# Fitting an antibody Fv to an acidic helical surface

A helical surface that mixes valines and leucines with aspartates and glutamates poses an awkward problem: a binder has to cover the greasy side chains without stranding the neighbouring carboxylates away from water. That was the task on this target, a cytoplasmic protein from Brucella, or possibly one domain of it.

Target sequence: MNTPSTIEHHTAEVVGHLVDVNDLVEAISSLSACIAADPGISRASQNAAASIVALCQRIDIALVKLCELEETRQ

Starting Fv: VH: QVQLVQSGAEVKKPGSSVKVSCKASGGSLYYFYVGWVRQAPGQGLEWMGVIDPRYGTTDYPQRFQGRVTITADESTATAYMELRSLRSDDTAVYYCARAEPRYRLHGLFQYWGQGTLVTVSS VL: DIQMTQSPSSLSASVGDRVTITCRASDMVSGYLNWYQHKPGEAPKLLIYSASVLRTGVPSRFSGSGSGTDFTLTINNLQPEDFATYYCQQGYSRTISFGGGTKVEIK

Predicted structure:
């Protein structure tokens, strides 16, 4: 059983890791959006890249909920 | 749980400046975008800007560029918004809000301060 | 900057009604569209993010839909506590913008 101070440090650490994942998702989403908008590649490739952007948006929703759950554990 | 507590109401004269504070408790401020939004009487919500405290980077709408400065102090979990060269139409309730850490979510304001009334009158 | 246009600016409704509010972006916002409820004397409250995802604790009578540039907020079975002003807000661009608001008033 954690003390209130230990819970606060645990939450900050978990949130920090969630932020790191957010940075990776941002990088993936930004690169994929550029590819999806490139008129010099096939439509199939553009569509695949756009699908990755959409998956990143779904990951965003999950990360928002995880951060919220972690912060409300207190 | 995350709470944002803002400094108290202020009465200011035209031409002066105001600095409103926003202190976070029950959660981190450092990792998250912090935005400022105001509402003048009879008006809608107006975005004033945002800061990413990790990098100190800020974005402001054009109409406030040069008049507003948003800062953050990691050691006190406090963000600040300073508005300079006050005019009577700056009379409003000023809110801070914490957004998510991802850039495309920097406008997703989940937690809000209670608001600070700033009245600008001579 | 992306301009957000809300419609209507106000409406009158009764408890139990279904209310629909629309929001149109001047440019693609790719689902980064949020809805807030604001009552006088209180801070704004996030209801919906990512166009259609309810924030934890928001009643299921609220729903959001739309994509691209056209979005709607629907309130089913309107309750006394739902009389407020509602704002859409895009967070896609570097500069954030809110719609002009829709005041939902008791009839």

The structures and binding effects here, however plausible, were computed and never measured. H: and L: mark the binder's heavy and light chains, and unprefixed residues belong to the target. Numbering is sequential along each chain. A script chose the substitutions, building each mutant on the running best, initially the starting Fv.

## H:Gly26Ser + H:Ser28Tyr

The takeaway for this CDR-H1 pair was that predicted binding held steady. H:Ser26 lost the glycine's faint contact with Gln74. Where H:Ser28 had only grazed Glu71, the tyrosine hydrogen-bonded to it and reached Ala12. The new contacts brought no net benefit, and the pair was dropped.

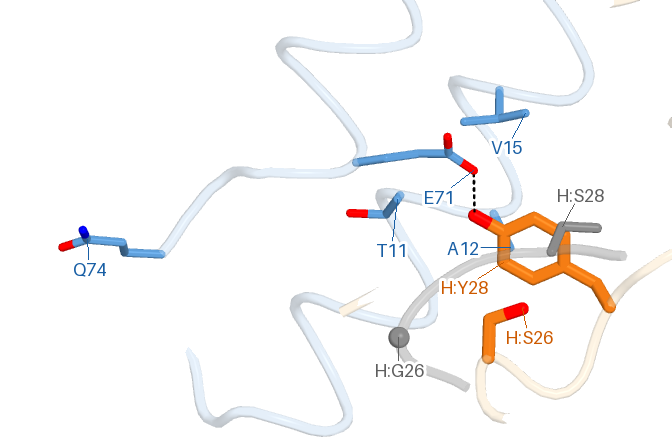
H:Gly26Ser + H:Ser28Tyr near Ala12, Glu71 and Gln74, with old side chains in gray, new ones in orange and target residues in blue. These views use one predicted model apiece and draw its polar contacts as dashes; only those that persist from model to model count as bonds in the text.

## H:Phe32Ala + H:Gln110Lys

Introduced together, these substitutions were a predicted setback for binding and were discarded. H:Phe32 in CDR-H1 had rested against Val15, Cys67 and Glu71, while H:Gln110 in CDR-H3 only brushed Val64 and Glu68. The mutant could not be placed reliably on the target. Losing the ring's nonpolar surface seemed the likelier cause, but neither substitution was tested alone.

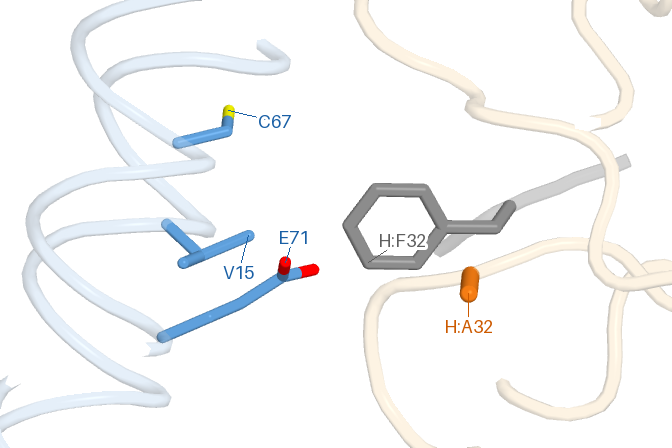
H:Phe32Ala beside Val15, Cys67 and Glu71.

## H:Tyr31Asn

Built from the running best, H:Tyr31Asn was predicted to bind neither more strongly nor more weakly. The CDR-H1 tyrosine had covered Gly16 and Val19, whereas asparagine touched Val15. Among other shifts, H:Arg54 traded its salt bridge with Asp23 for Asp20, and H:Arg104 took up Asp23. The ring appeared dispensable, though asparagine was not adopted.

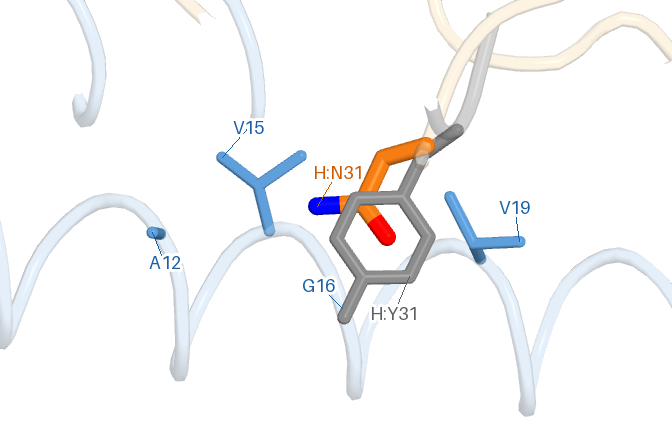
H:Tyr31Asn near Val15, Gly16 and Val19.

## H:Glu100Trp

There was reason to expect that H:Glu100Trp made binding far stronger. The CDR-H3 glutamate had lain against Val64, a poor neighbour for a charge. Tryptophan spread across Asn22, Leu63, Val64 and Cys67 and hydrogen-bonded to Asn22. The H:Pro101 backbone also bonded to Asn22, and L:Tyr32 to Gln57, although H:Arg102 lost its salt bridge with Glu26 and H:Tyr103 left that residue.

An indole offers a broad nonpolar face plus an NH donor, which probably suited this greasy patch with its polar edge. Removing a negative charge near an acidic surface may also have helped. This mutant became the running best.

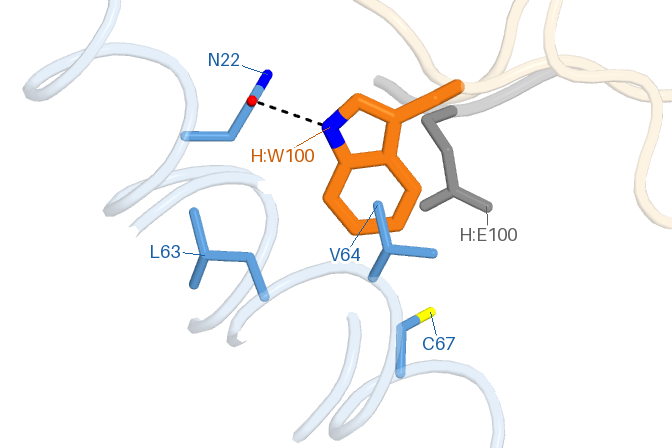
H:Glu100Trp among Asn22, Leu63, Val64 and Cys67.

## L:Tyr32Phe

Modelled with the target, L:Tyr32Phe seemed no different as a binder. The CDR-L1 ring stayed against Gln57 but lost its hydrogen bond, suggesting that the hydroxyl contributed little. Tyrosine was retained.

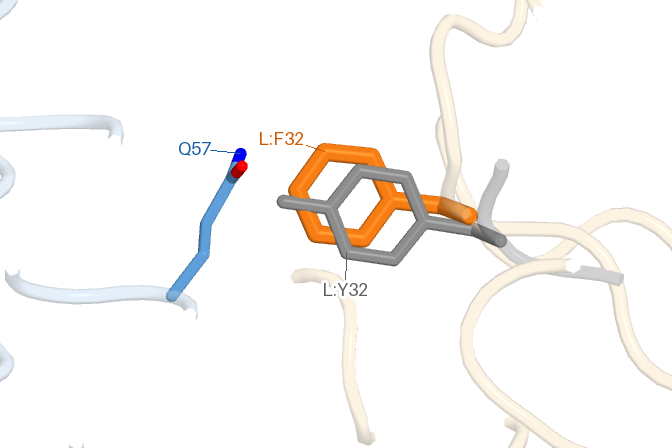
L:Tyr32Phe beside Gln57.

## H:Tyr103Arg

As a variant of the running best, H:Tyr103Arg was an equally effective binder in the predictions. This CDR-H3 tyrosine no longer had a lasting target contact, and arginine merely skimmed Glu26 and Ser30 without forming a salt bridge. It was set aside.

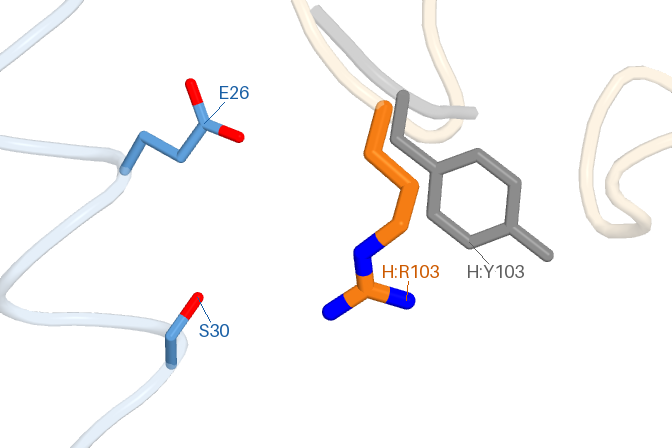
H:Tyr103Arg near Glu26 and Ser30.

## L:Ser50Asn

The verdict on L:Ser50Asn was that computed binding stayed level. Serine and asparagine both just grazed Ile61 from CDR-L2, and an amide has little to offer a hydrocarbon side chain. Serine stayed.

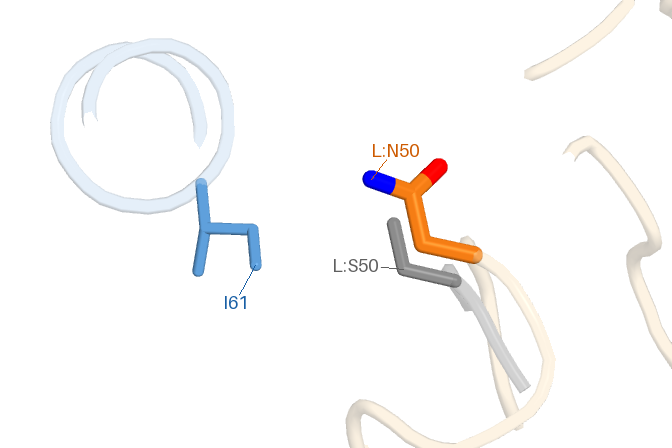
L:Ser50Asn next to Ile61.

## H:Phe109Leu

In this binder, H:Phe109Leu was a neutral change for predicted binding. Neither residue engaged the target steadily from the base of CDR-H3, and the substitution was not kept.

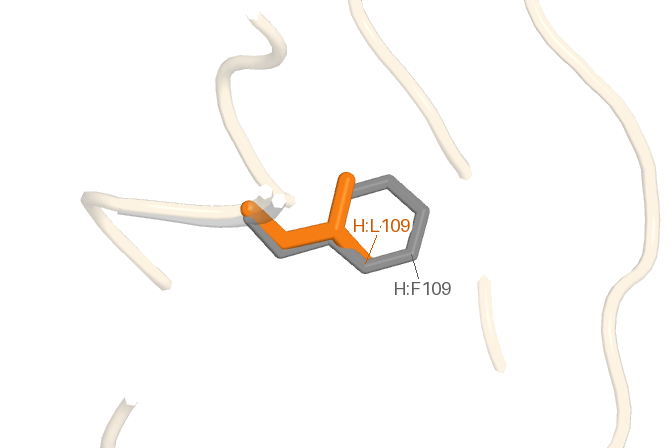
H:Phe109Leu, with no target residue close enough to draw.

## H:Leu108Tyr

The H:Leu108Tyr mutant was predicted to bind far more weakly than the running best. Tyrosine touched Val64 just as leucine had, but the rest of CDR-H3 changed partners. H:Trp100 and H:Pro101 lost their hydrogen bonds to Asn22, and H:Leu105 left Asp60. Bonds gained between H:Trp100 and Asp60 and between H:Arg102 and Glu26 evidently did not compensate. The bulkier ring may have crowded the loop out of its preferred seat, and the mutant was rejected.

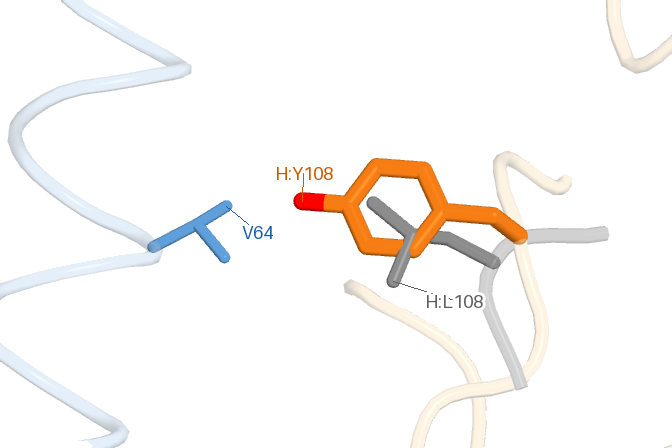
H:Leu108Tyr against Val64.

## L:Arg94Ser

L:Arg94Ser could be expected to make binding neither stronger nor weaker. This CDR-L3 position had no persistent target contact with either residue, so its charge apparently mattered little. Arginine remained.

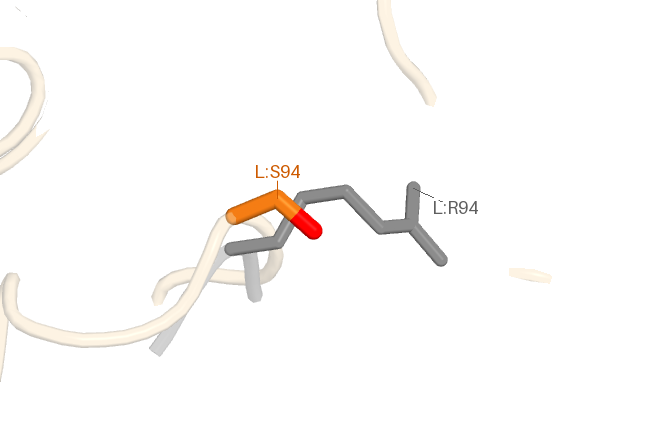
L:Arg94Ser, with no target residue within drawing range.

## L:Thr56Val

In the modelled complex, L:Thr56Val looked about as good a binder as its parent. The CDR-L2 threonine had lightly touched Glu68, while the similarly shaped but nonpolar valine settled against Leu69. The exchange seemed even and was not carried forward.

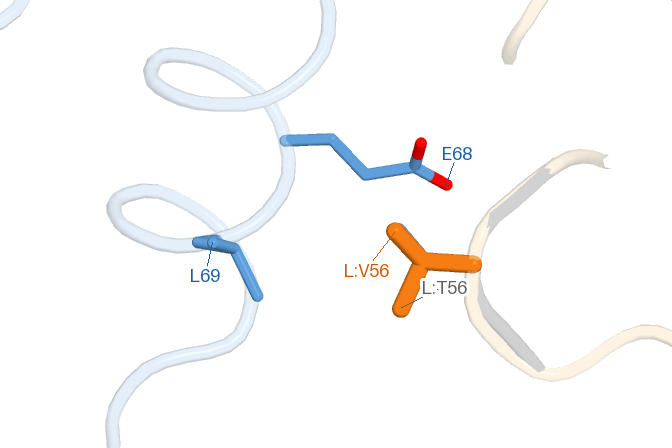
L:Thr56Val near Glu68 and Leu69.

## L:Tyr49Phe

L:Tyr49Phe matched the running best in predicted binding. This framework ring kept its contacts with Ile61 and Val64 and added Lys65. The hydroxyl seemed unnecessary against those nonpolar neighbours, but tyrosine stayed in place.

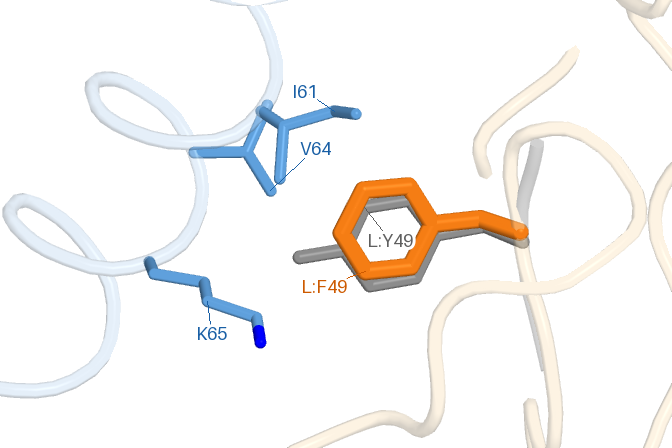
L:Tyr49Phe alongside Ile61, Val64 and Lys65.

## H:Ser28Ala

The upshot for H:Ser28Ala was no real change in predicted binding. Alanine gave up the serine's marginal contact with Glu71, consistent with a peripheral position, and was not adopted.

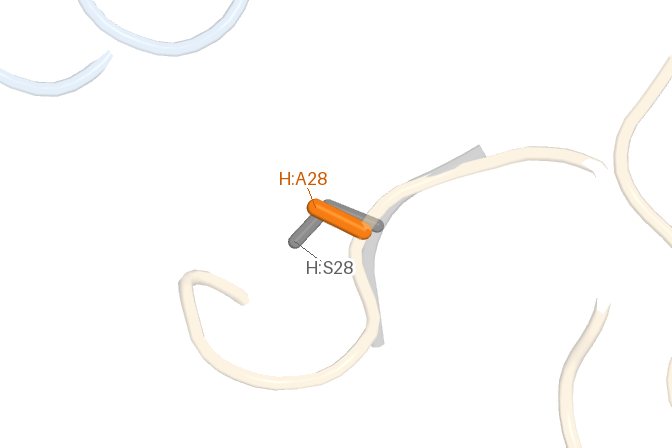
H:Ser28Ala, with no target residue near enough to show.

## H:Tyr103Asn + L:Thr95Pro

Introduced together, these substitutions were computed to be neutral for binding. Unlike the detached tyrosine, H:Asn103 lay against Glu26 and hydrogen-bonded to it through side chain and backbone. L:Pro95 in CDR-L3 stayed clear of the target, as threonine had, and the L:Ser30 backbone bonded to Gln57. Such hydrogen bonds may do little more than replace those to water. The pair was left behind.

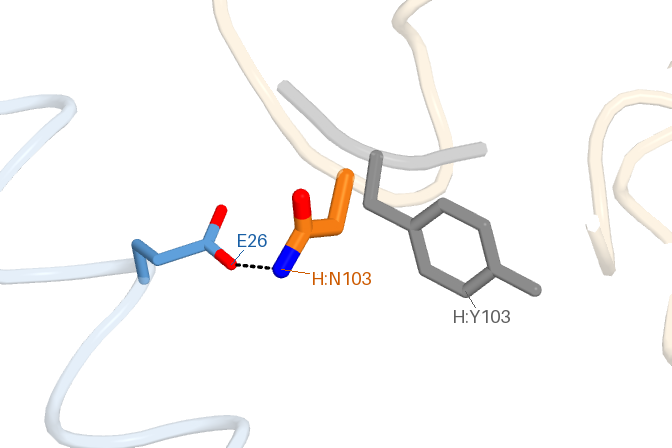
H:Tyr103Asn beside Glu26.

## H:Arg98Tyr + L:Tyr49Phe

Made from the running best, this double mutant was by far the weaker predicted binder and was discarded. H:Arg98, at the start of CDR-H3, had formed a salt bridge with Glu71, and L:Tyr49 had covered Ile61 and Val64. The mutant gave no trustworthy bound arrangement. Since L:Tyr49Phe alone had been neutral, H:Arg98Tyr was the probable cause, perhaps because tyrosine could not balance the charge of Glu71.

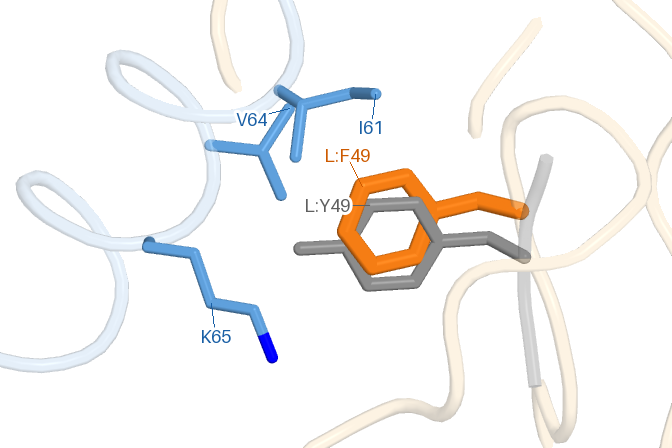
L:Tyr49Phe near Ile61, Val64 and Lys65.

## H:Trp100Thr

There were grounds to expect weaker binding from H:Trp100Thr. Of the tryptophan's partners, Asn22, Leu63, Val64 and Cys67, threonine reached only Val64. H:Arg102 moved its salt bridge from Asp60 to Asp23, H:Leu105 left Asp60, and H:Tyr103 met Val64. Threonine is uncharged, so simply avoiding glutamate appeared insufficient, and the indole's reach probably mattered. Tryptophan stayed.

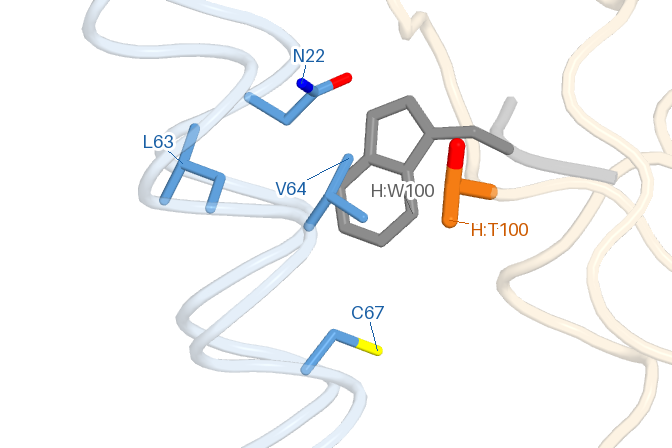
H:Trp100Thr among Asn22, Leu63, Val64 and Cys67.

## L:Arg55Lys

Modelled in complex, L:Arg55Lys seemed to bind much as before. The CDR-L2 arginine had lain along Glu68 and formed a salt bridge with it, whereas lysine only brushed Lys65 and Glu68. L:Thr56 gained a hydrogen bond to Glu68, possibly offsetting the loss. Arginine was retained.

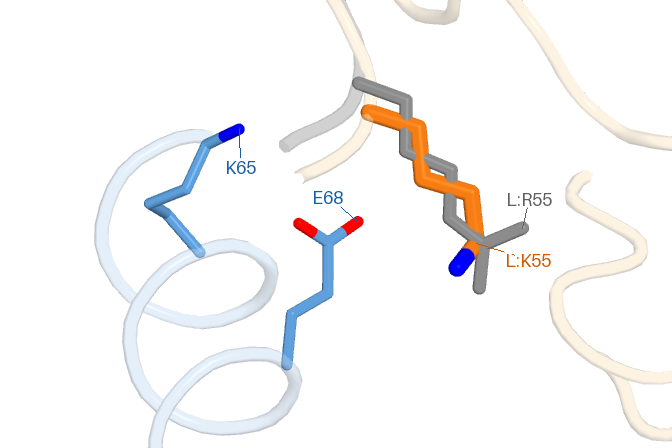
L:Arg55Lys near Lys65 and Glu68.

## H:Tyr31Arg + L:Ser50Arg

As a variant of the running best, this pair was predicted to be a stronger binder. H:Arg31 preserved the tyrosine's contact with Val19 and added a salt bridge with Asp20. L:Arg50 only grazed Gln57 and Ile61, much as serine had grazed Ile61. Arginine can lay its aliphatic stem against a valine while its tip meets a carboxylate, which made H:Arg31 the more obvious explanation. Neither substitution was isolated, however, and the added positive charge of both could have contributed. The pair was carried forward.

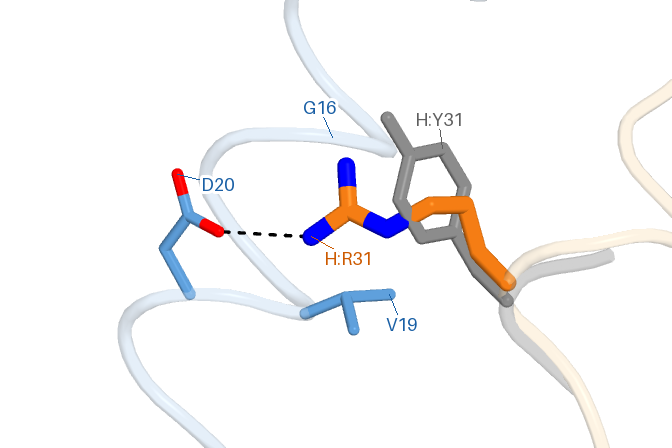
H:Tyr31Arg beside Gly16, Val19 and Asp20.

## The resulting design

The best design overall carried H:Tyr31Arg + H:Glu100Trp + L:Ser50Arg. Its predicted binding was far better than that of the starting Fv, with moderate confidence in the modelled interface.

Final Fv: VH: QVQLVQSGAEVKKPGSSVKVSCKASGGSLYRFYVGWVRQAPGQGLEWMGVIDPRYGTTDYPQRFQGRVTITADESTATAYMELRSLRSDDTAVYYCARAWPRYRLHGLFQYWGQGTLVTVSS VL: DIQMTQSPSSLSASVGDRVTITCRASDMVSGYLNWYQHKPGEAPKLLIYRASVLRTGVPSRFSGSGSGTDFTLTINNLQPEDFATYYCQQGYSRTISFGGGTKVEIK

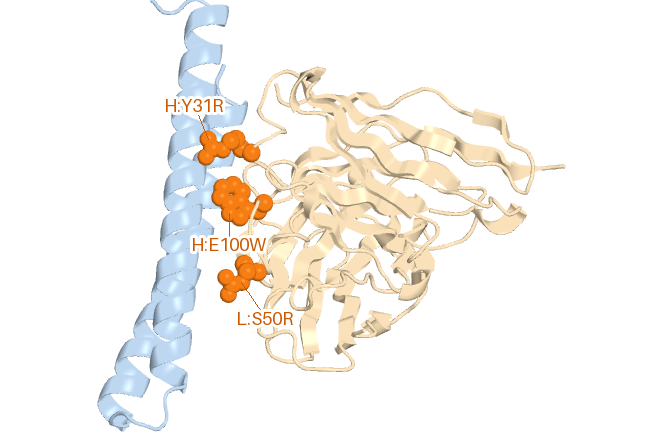
The whole final complex, with the target in pale blue, the binder in pale orange and side chains that differ from the start as orange spheres.

## What this target wants from a binder

The predictions favored nonpolar cover over the middle of the site. The clearest preference was H:Trp100, spanning Leu63, Val64 and Cys67 while hydrogen-bonding to Asn22. Beside it, H:Leu108 suited Val64 better than tyrosine did. H:Phe32 over Val15, Val19 and Cys67 looked worth preserving, though that evidence came from a double mutant. At L:Tyr49, either tyrosine or phenylalanine served.

Around that centre, the models favored arginines paired with carboxylates, most convincingly H:Arg98 with Glu71. H:Arg31 with Asp20 was favored only in the company of L:Arg50. H:Arg54 with Asp23 and H:Arg102 with Asp60 were present but never substituted, while L:Arg55, paired with Glu68, tolerated lysine.

The predictions argued against glutamate or threonine in place of H:Trp100, tyrosine in place of H:Leu108, and giving up H:Arg98. Extra hydrogen bonds at the rim, or a positive charge merely brought near an acid, offered no computed gain in the mutants made at H:Ser28 and H:Tyr103.